The target is a DUF1841 family protein from the Bacteroidota/Chlorobiota group.

Target sequence: MENINQLNAFTREQYHDIWVRINAGSLLDEEEQVIGELMKQHKEFYKDWDSTDFDYEYDIDTEVNPFMHISLDSIVVNQINSNNPKQTRFTYNKLRARGDSHLEAIHKIASVIAENIWDVMKYGKEFNEKKYIQKLKHLR

Starting minibinder sequence: MEEELLEAAKEVFDEEERGRFERFMEAFRSQGMSLRAVSIVIVFYMKSGDDSEFEKFIEEFRR

Predicted structure:
Amino acid sequence: MENINQLNAFTREQYHDIWVRINAGSLLDEEEQVIGELMKQHKEFYKDWDSTDFDYEYDIDTEVNPFMHISLDSIVVNQINSNNPKQTRFTYNKLRARGDSHLEAIHKIASVIAENIWDVMKYGKEFNEKKYIQKLKHLR
Amino acid sequence: MEEELLEAAKEVFDEEERGRFERFMEAFRSQGMSLRAVSIVIVFYMKSGDDSEFEKFIEEFRR
């Protein structure tokens, strides 16, 4: 348990460093750029990005964990950018064409990812890419 | 980062759970899941209680 809490705090420190560097115009690698842009797009979390309390525990019942939120968003952006699976970019484009903003489309897709993560981690199910793709096809 | 994550997983998961987690990581690695995202997901899983808490998290994305 202690090692995972230390890793979490270290990762949150890395996210804070990305936030500082993107606002300063400093060089970021590809992954960092995706995360930093997502951070900029979530004004409601700016206080969380600024915070250096890397051990703060978000209450799952009453609070939104902003690091979990943008981590899931980053998976979606990475899938769109690599076009893998192809359905993700197709669904993103469909949602945008129907009137969703960039973030609205990303968040709808991220909710499907979050459901799949929960199925695997809590219920012991195998990750099922076909099911993931089918759920994406039905997003509106 | 990967070595640290694997050691942390041994603290959290029994052998069966680690097998599921490793297959999850492999499936999502090729689809955009970074090691940073993995560490955040593990902590979220450890602190999750039941389905009602997870549904609240999911609603944040659905509105």
């Amino acid at each position: 348990m202690e090692n995972i809490n230390q890793l979490n705090a270290f990762t949150r420190e890395q996210y804070h460093d990305i936030w500082v560097r993107i606002n300063a115009g400093s060089l970021l690698d590809e992954e960092e750029q995706v995360i930093g842009e997502l951070m900029k797009q979530h004004k409601e979390f700016y206080k969380d990005w600024d915070s250096t309390d890397f051990d703060y525990e978000y209450d799952i019942d009453t609070e939104v964990n902003p690091f979990m939120h943008i981590s899931l968003d980053s998976i979606v952006v990475n899938q769109i950018n690599s076009n893998n699976p192809k359905q993700t970019r197709f669904t993103y484009n469909k949602l945008r064409a129907r009137g969703d903003s960039h973030l609205e489309a990303i968040h709808k897709i991220a909710s499907v990812i979050a459901e799949n993560i929960w199925d695997v981690m809590k219920y012991g199910k195998e990750f099922n890419e076909k099911k993931y793709i089918q759920k994406l096809k039905h997003l509106r | 980062m990967e070595e640290e994550l694997l050691e942390a997983a041994k603290e959290v998961f029994d052998e069966e759970e680690r097998g599921r987690f490793e297959r999850f990581m492999e499936a999502f690695r090729s689809q955009g899941m970074s090691l940073r995202a993995v560490s955040i997901v593990i902590v979220f899983y450890m602190k999750s209680g039941d389905d009602s808490e997870f549904e609240k998290f999911i609603e944040e994305f659905r509105r």

Every structure and binding effect described here is a computational prediction, not a measurement.

## Mutant 1

Phe54Asp and Phe57Leu both fall in binder helix 4, where Phe54 rests against the target's Ala114, Glu115 and Trp118, and Phe57 against its Met68, Leu72 and Ala114. The models suggest that the pair lowers affinity. No reliable pose emerges, though losing aromatic bulk and putting a carboxylate beside the target's Glu115 are plausible causes. The starting design remains the template that further swaps build on.

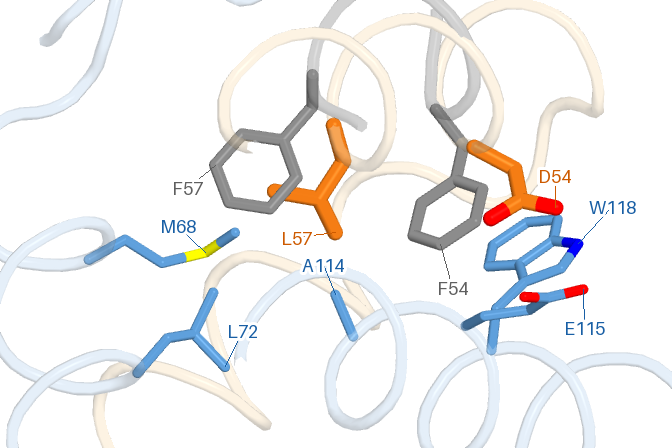
Phe54Asp and Phe57Leu near the target's Met68, Leu72, Ala114, Glu115 and Trp118, with old side chains gray, new ones orange and target residues blue. Throughout, dashed lines are the polar contacts of just the one model drawn; the text goes by what most predictions agree on, which may be fewer bonds.

## Mutant 2

Phe21Leu, in helix 2, and Tyr45Met, in helix 3, replace rings touching the target's Met121; Tyr45 also hydrogen-bonds to that residue's backbone and touches Lys122. The predicted complex is about as tight as the template's, so neither swap is kept. Leu21 still meets Met121, while Met45 settles among the target's Met68, Ala114, Ile117 and Trp118, perhaps offsetting the lost bond with nonpolar contact.

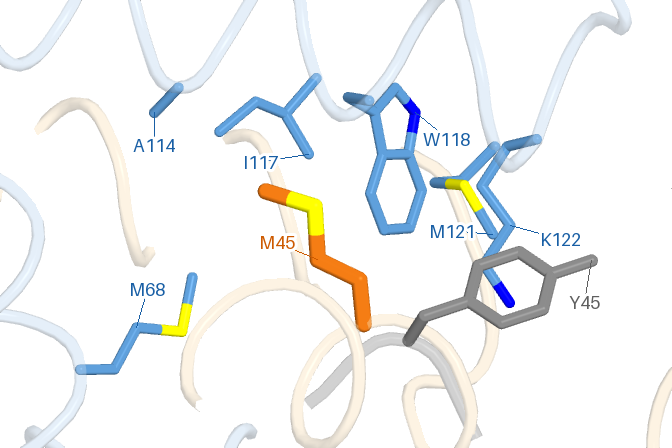
Tyr45Met with the target's Met68, Ala114, Ile117, Trp118, Met121 and Lys122.

## Mutant 3

Glu4Lys changes a helix 1 residue that only grazes the target's Leu7, and Met33Ser shortens a loop residue lying against the target's Ile75. With both in place, the target is expected to find the binder an essentially unchanged partner, and the template stays. Neither new side chain makes more than glancing contact, suggesting that these positions contribute little in this pose.

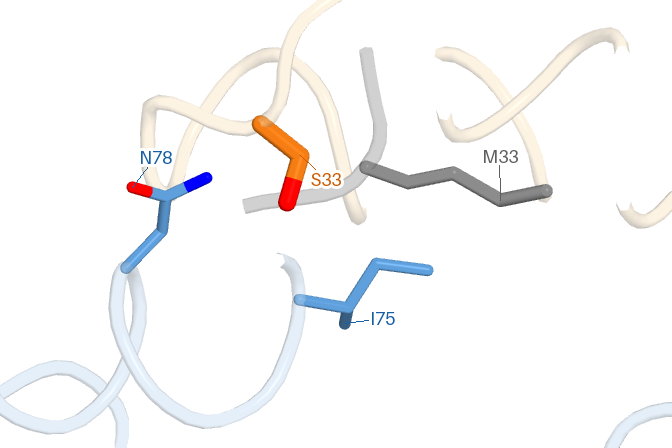
Met33Ser beside the target's Ile75 and Asn78.

## Mutant 4

Glu11Asp shortens a helix 1 side chain that hydrogen-bonds to the target's Met1 and Asn3. Asp51Thr, in helix 4, replaces a hydrogen-bond partner of the target's Trp118 and Tyr123. This variant is predicted to bind less tightly than the template and is dropped. Its pose is too uncertain to read, but these bonds may need the original reach and charge.

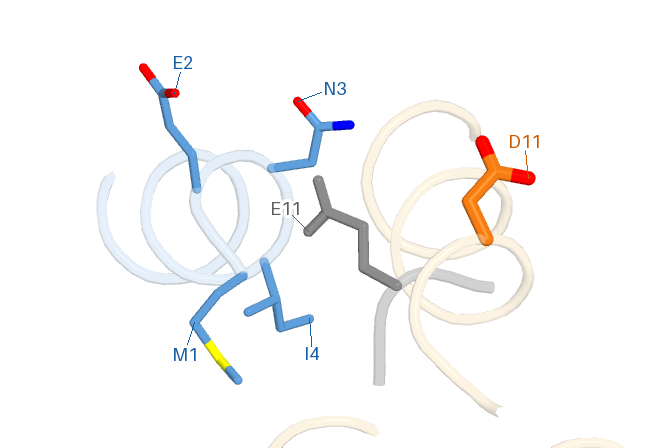
Glu11Asp near target residues Met1 to Ile4, with the variant laid onto the earlier design's pose.

## Mutant 5

Arg36Leu and Val43Ile lie along helix 3. Arg36 forms salt bridges with the target's Glu31 and Glu32, hydrogen-bonds to Gln14 and touches Tyr15, while Val43 meets the target's Asn8. Together the swaps are predicted to benefit binding, and this becomes the template.

The pose shifts, with Leu36 against the target's Thr11, Gln14 and Tyr15, and Ile43 reaching Ile4 and Leu7 as well as Asn8. Exposed salt bridges often gain little over hydration, so a closer nonpolar fit may outweigh them, though neither swap can be credited alone.

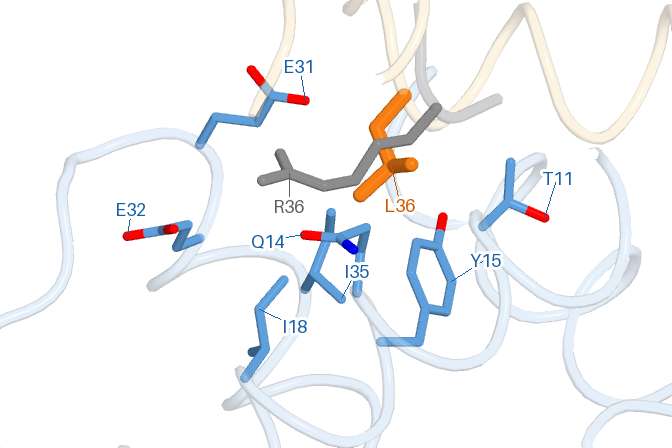
Arg36Leu among the target's Thr11, Gln14, Tyr15, Glu31 and Glu32.

## Mutant 6

Met1Ser and Phe21Leu trim side chains that, in the shifted pose, touch the target's Gln14 and Glu32 (binder Met1) and its Leu7 (Phe21). The variant shows poorer predicted binding and is set aside. Ser1 only brushes Gln14, and Leu21 has no stable partner. Leu21 seemed tolerated in mutant 2, so the cost may come from Ser1 or from position 21's new surroundings.

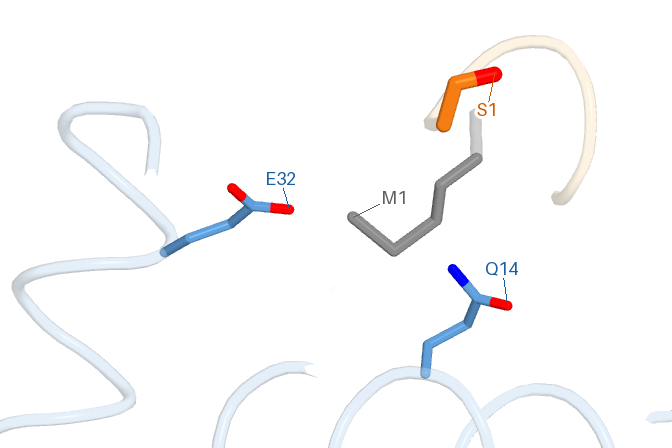
The binder's Met1Ser beside the target's Gln14 and Glu32.

## Mutant 7

Phe54Tyr and Phe61Arg alter helix 4. Phe54 covers the target's Ala114, Glu115 and Trp118, and Phe61 sits among its His69, Leu72, His107, Ala110 and Ser111. Affinity would seem to fall in the model, so the template stands. Tyr54 retains only Trp118. Arg61 gains a salt bridge to Asp73 and hydrogen bonds to His69 and Ser111, but leaves Leu72, His107 and Ala110. The new polar links apparently cannot replace the lost ring contacts.

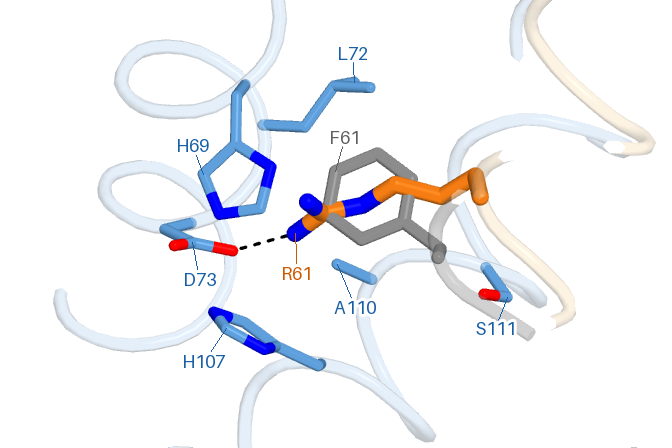
Phe61Arg with the target's His69, Leu72, Asp73, His107, Ala110 and Ser111.

## Mutant 8

Ala37Pro sits early in helix 3, facing the target's Ser71 and Ile75, and Phe61Tyr adds a hydroxyl to the ring lodged between the target's His69, Leu72, His107, Ala110 and Ser111. The computed complex is tighter than the template's, and both swaps are carried forward.

Tyr61 keeps the ring's contacts and adds hydrogen bonds to Asp73 and the His69 backbone, so unlike arginine it gains polar partners without vacating the pocket. Pro37 keeps alanine's neighbors and may steady the start of the helix, where proline is well tolerated.

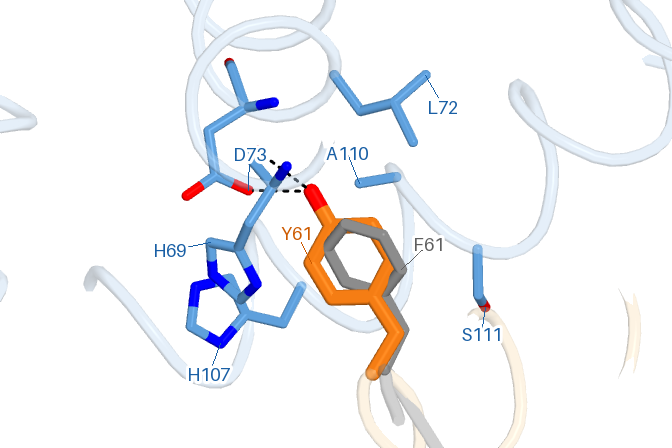
Phe61Tyr with the target's His69, Leu72, Asp73, His107, Ala110 and Ser111.

## Mutant 9

Val12Asn changes a loop residue touching the target's Asn3 and Gln6. Ile40Asn changes a helix 3 residue enclosed by the target's Thr11, Tyr15, Phe67, Met68 and Ser71. The target should find this a looser partner, by prediction, and the template is retained. Asn12 keeps a backbone bond to Asn3. Asn40 hydrogen-bonds to Ser71 and the Phe67 backbone but loses Thr11 and Met68, probably a poor exchange in a largely nonpolar pocket.

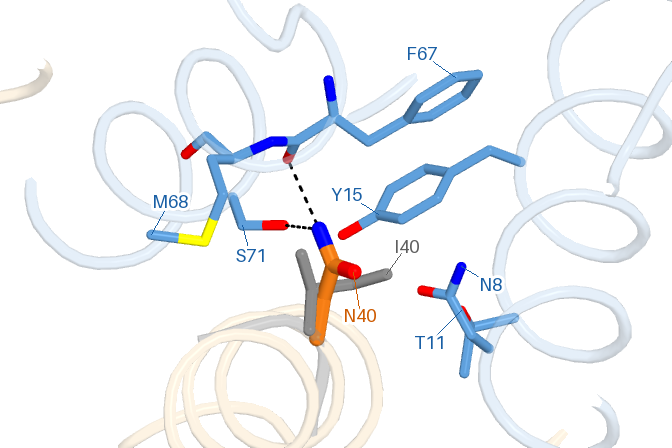
Ile40Asn among the target's Thr11, Tyr15, Phe67, Met68 and Ser71.

## Mutant 10

Glu2Tyr replaces a helix 1 residue with no lasting target contact, and Phe24Val removes a helix 2 ring from the target's Met121. The modelled variant binds far less tightly than the template and is discarded. Tyr2 finds no partner either. Val24 touches the target's Ile117 and Val120 instead, and binder Phe28 also leaves Met121. Helix 2 may be resettling around the smaller residue, though the contacts don't explain so large a drop.

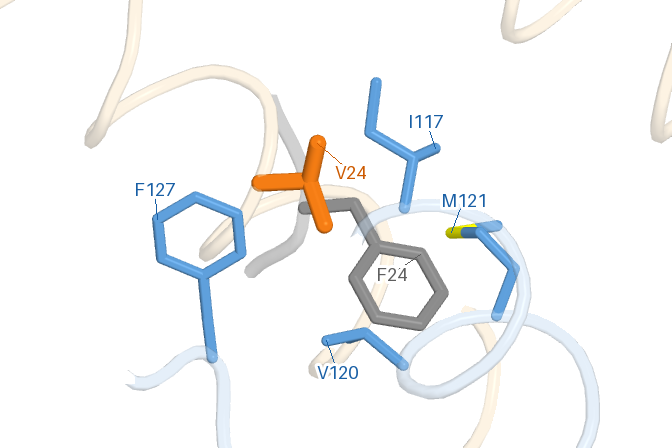
Phe24Val near the target's Ile117, Val120, Met121 and Phe127, with the old binder laid onto the new pose.

## Mutant 11

Met46Lys puts a charge in helix 3 where methionine meets the target's Ile4, and Glu55Trp enlarges a helix 4 residue that has no consistent partner. The pair is predicted to be strongly detrimental and is not kept. Lys46 still touches Ile4 and Trp55 reaches the target's Glu115, but the binder's loop at 12 and 13 loses contacts with the target's Asn3 and Gln6. Both new residues look mismatched, a charge against a nonpolar group and a greasy ring against an acid.

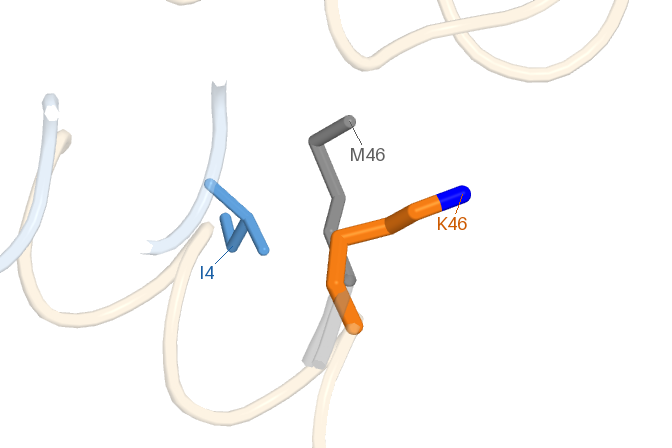
Met46Lys beside the target's Ile4.

## Mutant 12

Val12Asn again alters the loop beside the target's Asn3 and Gln6, now with Asp51Pro. Asp51 hydrogen-bonds to the target's Trp118 and forms a salt bridge with Lys122. Predicted binding is poorer, leaving the template unchanged. Asn12 holds Asn3 but loses Gln6. Pro51 touches Trp118 without either polar link, and binder Phe54 slips off the target's Ala114 and Glu115, hinting that Asp51 helps seat helix 4.

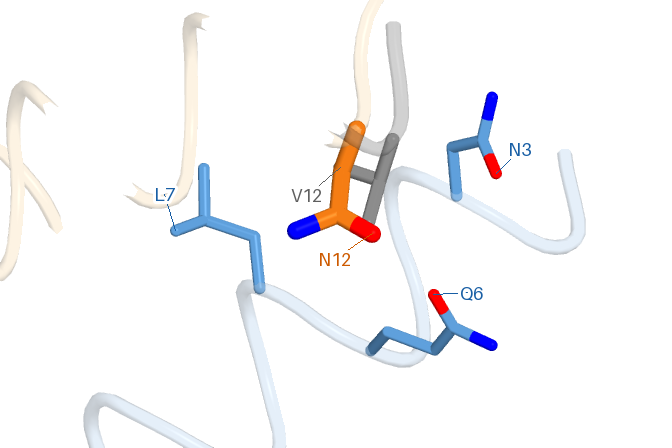
Val12Asn near the target's Asn3, Gln6 and Leu7.

## Mutant 13

Pro37Ala restores the original residue facing the target's Ser71 and Ile75, while Ile58Val shortens a helix 4 contact with its Ser111. The calculations point to lower affinity, so neither is adopted. Ala37 keeps the same neighbors, but binder Ser34 loses its hydrogen bond to the target's Asn78, and Val58 only skims the surface. That bond arrived along with proline, which may therefore position the preceding loop.

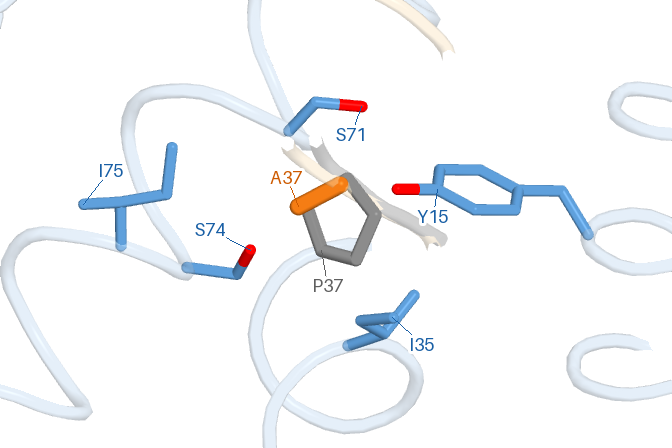
Pro37Ala with the target's Tyr15, Ile35, Ser71, Ser74 and Ile75.

## Mutant 14

Ile42Leu and Met46Lys change helix 3 residues touching the target's Met121 and Ile4, respectively. The predicted complex is looser than the template's, and the template stays. Both keep their partners, yet the binder's loop at 12 and 13 again loses contacts with the target's Asn3 and Gln6. Lys46 is shared with mutant 11, so a charge beside Ile4 is the likelier cause.

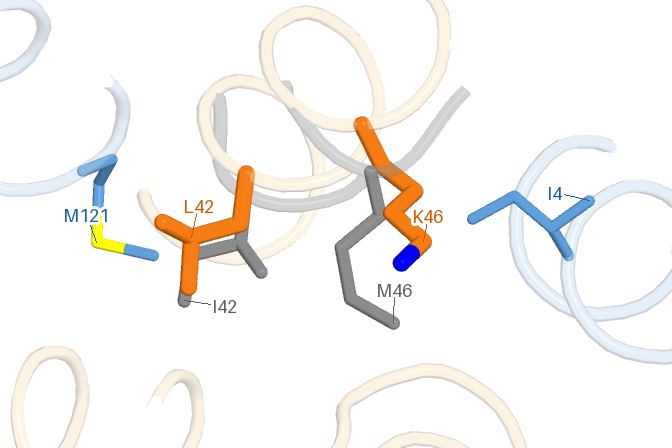
Met46Lys and Ile42Leu with the target's Ile4 and Met121.

## Mutant 15

Val12Ala trims the loop residue at the target's Asn3 and Gln6. Tyr45Val removes a ring that lies along the target's Trp118, Met121 and Lys122 and bonds to the Met121 backbone. The target is expected to find this a much looser partner, and it is dropped. Ala12 touches Asn3 and Leu7, while Val45 loses Lys122 and the hydrogen bond. Methionine also lacked that bond without evident cost, so lost reach at 45, or the change at 12, may matter more.

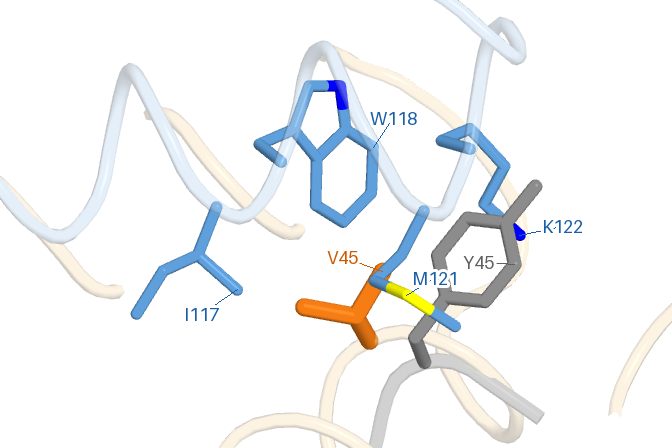
Tyr45Val beside the target's Ile117, Trp118, Met121 and Lys122.

## Mutant 16

Phe13Val removes a loop ring touching the target's Asn3, Ile4 and Leu7, and Phe28Leu removes a helix 2 ring touching its Ile117, Val120 and Met121. The variant is computed to bind more tightly than the template and takes its place.

Leu28 retains Ile117 and Val120. Val13 pairs backbone to backbone with the target's Glu2, and binder Ala8 and Glu11 engage the target's Met1. A smaller residue at 13 may let the target's N-terminus lie along the loop, although the two swaps' contributions cannot be separated.

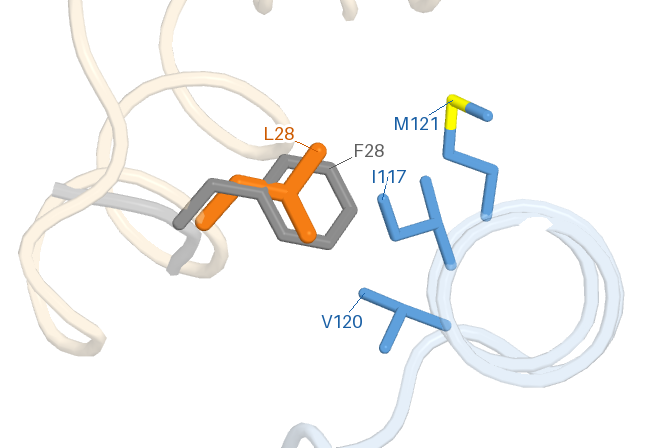
Phe28Leu with the target's Ile117, Val120 and Met121.

## Mutant 17

Phe24Leu and Ile58Val shrink side chains touching the target's Met121 and Ser111, respectively. The combination is predicted to be detrimental and is not carried forward. Leu24 still meets Met121, but Val58 again makes only faint contact, and binder Ala8 and Glu11 release the target's Met1. Both positions have now been shortened twice with a predicted loss, suggesting that their bulk is useful.

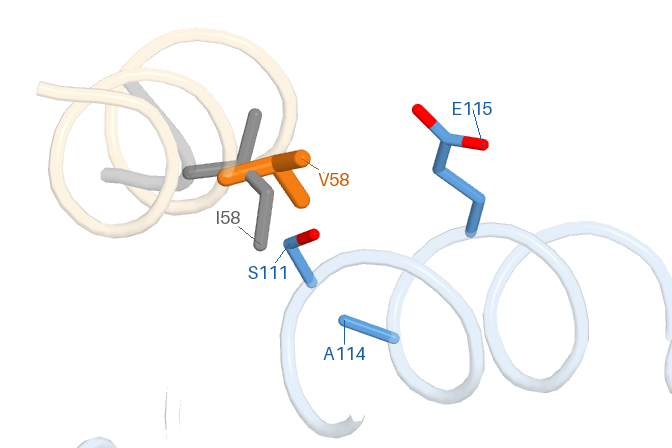
Ile58Val near the target's Ser111, Ala114 and Glu115.

## Mutant 18

Ile40Asn replaces the residue nestled among the target's Thr11, Tyr15, Phe67, Met68 and Ser71, and Glu55Trp one with no regular partner. The variant shows far poorer predicted binding and is discarded. Asn40 is left with just a hydrogen bond to Ser71, and Trp55 again leans on the target's Glu115. The poorly filled pocket probably hurts, but both mutants bearing Trp55 drop steeply, so it may share the blame.

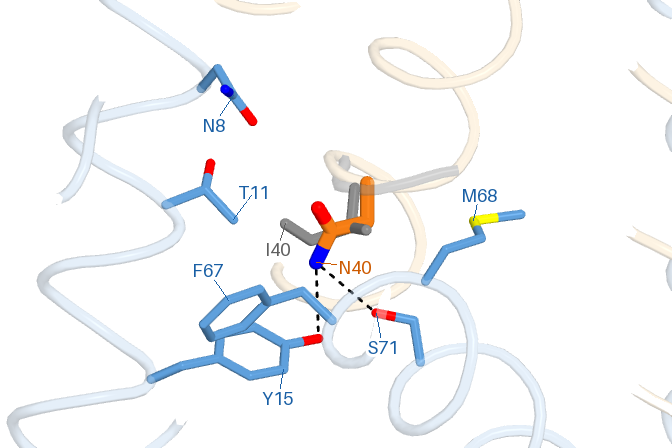
Ile40Asn with the target's Thr11, Tyr15, Phe67, Met68 and Ser71.

## What the target wants

The best design overall is mutant 16, predicted to bind far better than the start, with a confidently modelled interface. It carries Phe13Val, Phe28Leu, Arg36Leu, Ala37Pro, Val43Ile and Phe61Tyr.

Final sequence: MEEELLEAAKEVVDEEERGRFERFMEALRSQGMSLLPVSIVIIFYMKSGDDSEFEKFIEEYRR

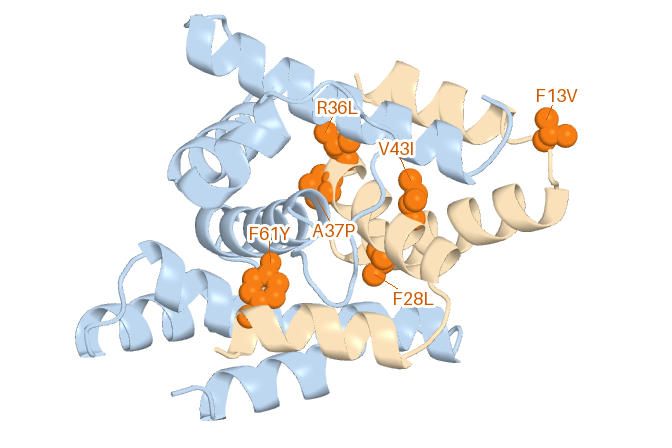
The final complex, with the target pale blue, the binder pale orange and side chains that differ from the start as orange spheres.

Since the swaps came in pairs, single-position preferences are inferences. The predictions favor a largely nonpolar face on binder helix 3: Leu36 and Ile40 around the target's Thr11 and Tyr15, Pro37 against Ile75, Ile43 and Met46 at Ile4, and a long side chain at 45 by Trp118. On helix 4 they favor Phe54, Phe57 and Ile58, with Asp51 bonding to the target's Trp118 and Lys122, and Tyr61 filling its pocket while reaching Asp73. On helix 2, Phe24 suits the target's Met121 and leucine suffices at 28. Near the target's N-terminus, they favor Glu11 and valines at 12 and 13.

They disfavor asparagine at binder positions 12 and 40, lysine at 46, tryptophan at 55, and shrinking 24 or 58. Added polar bonds appear to pay here when the side chain still fills its pocket.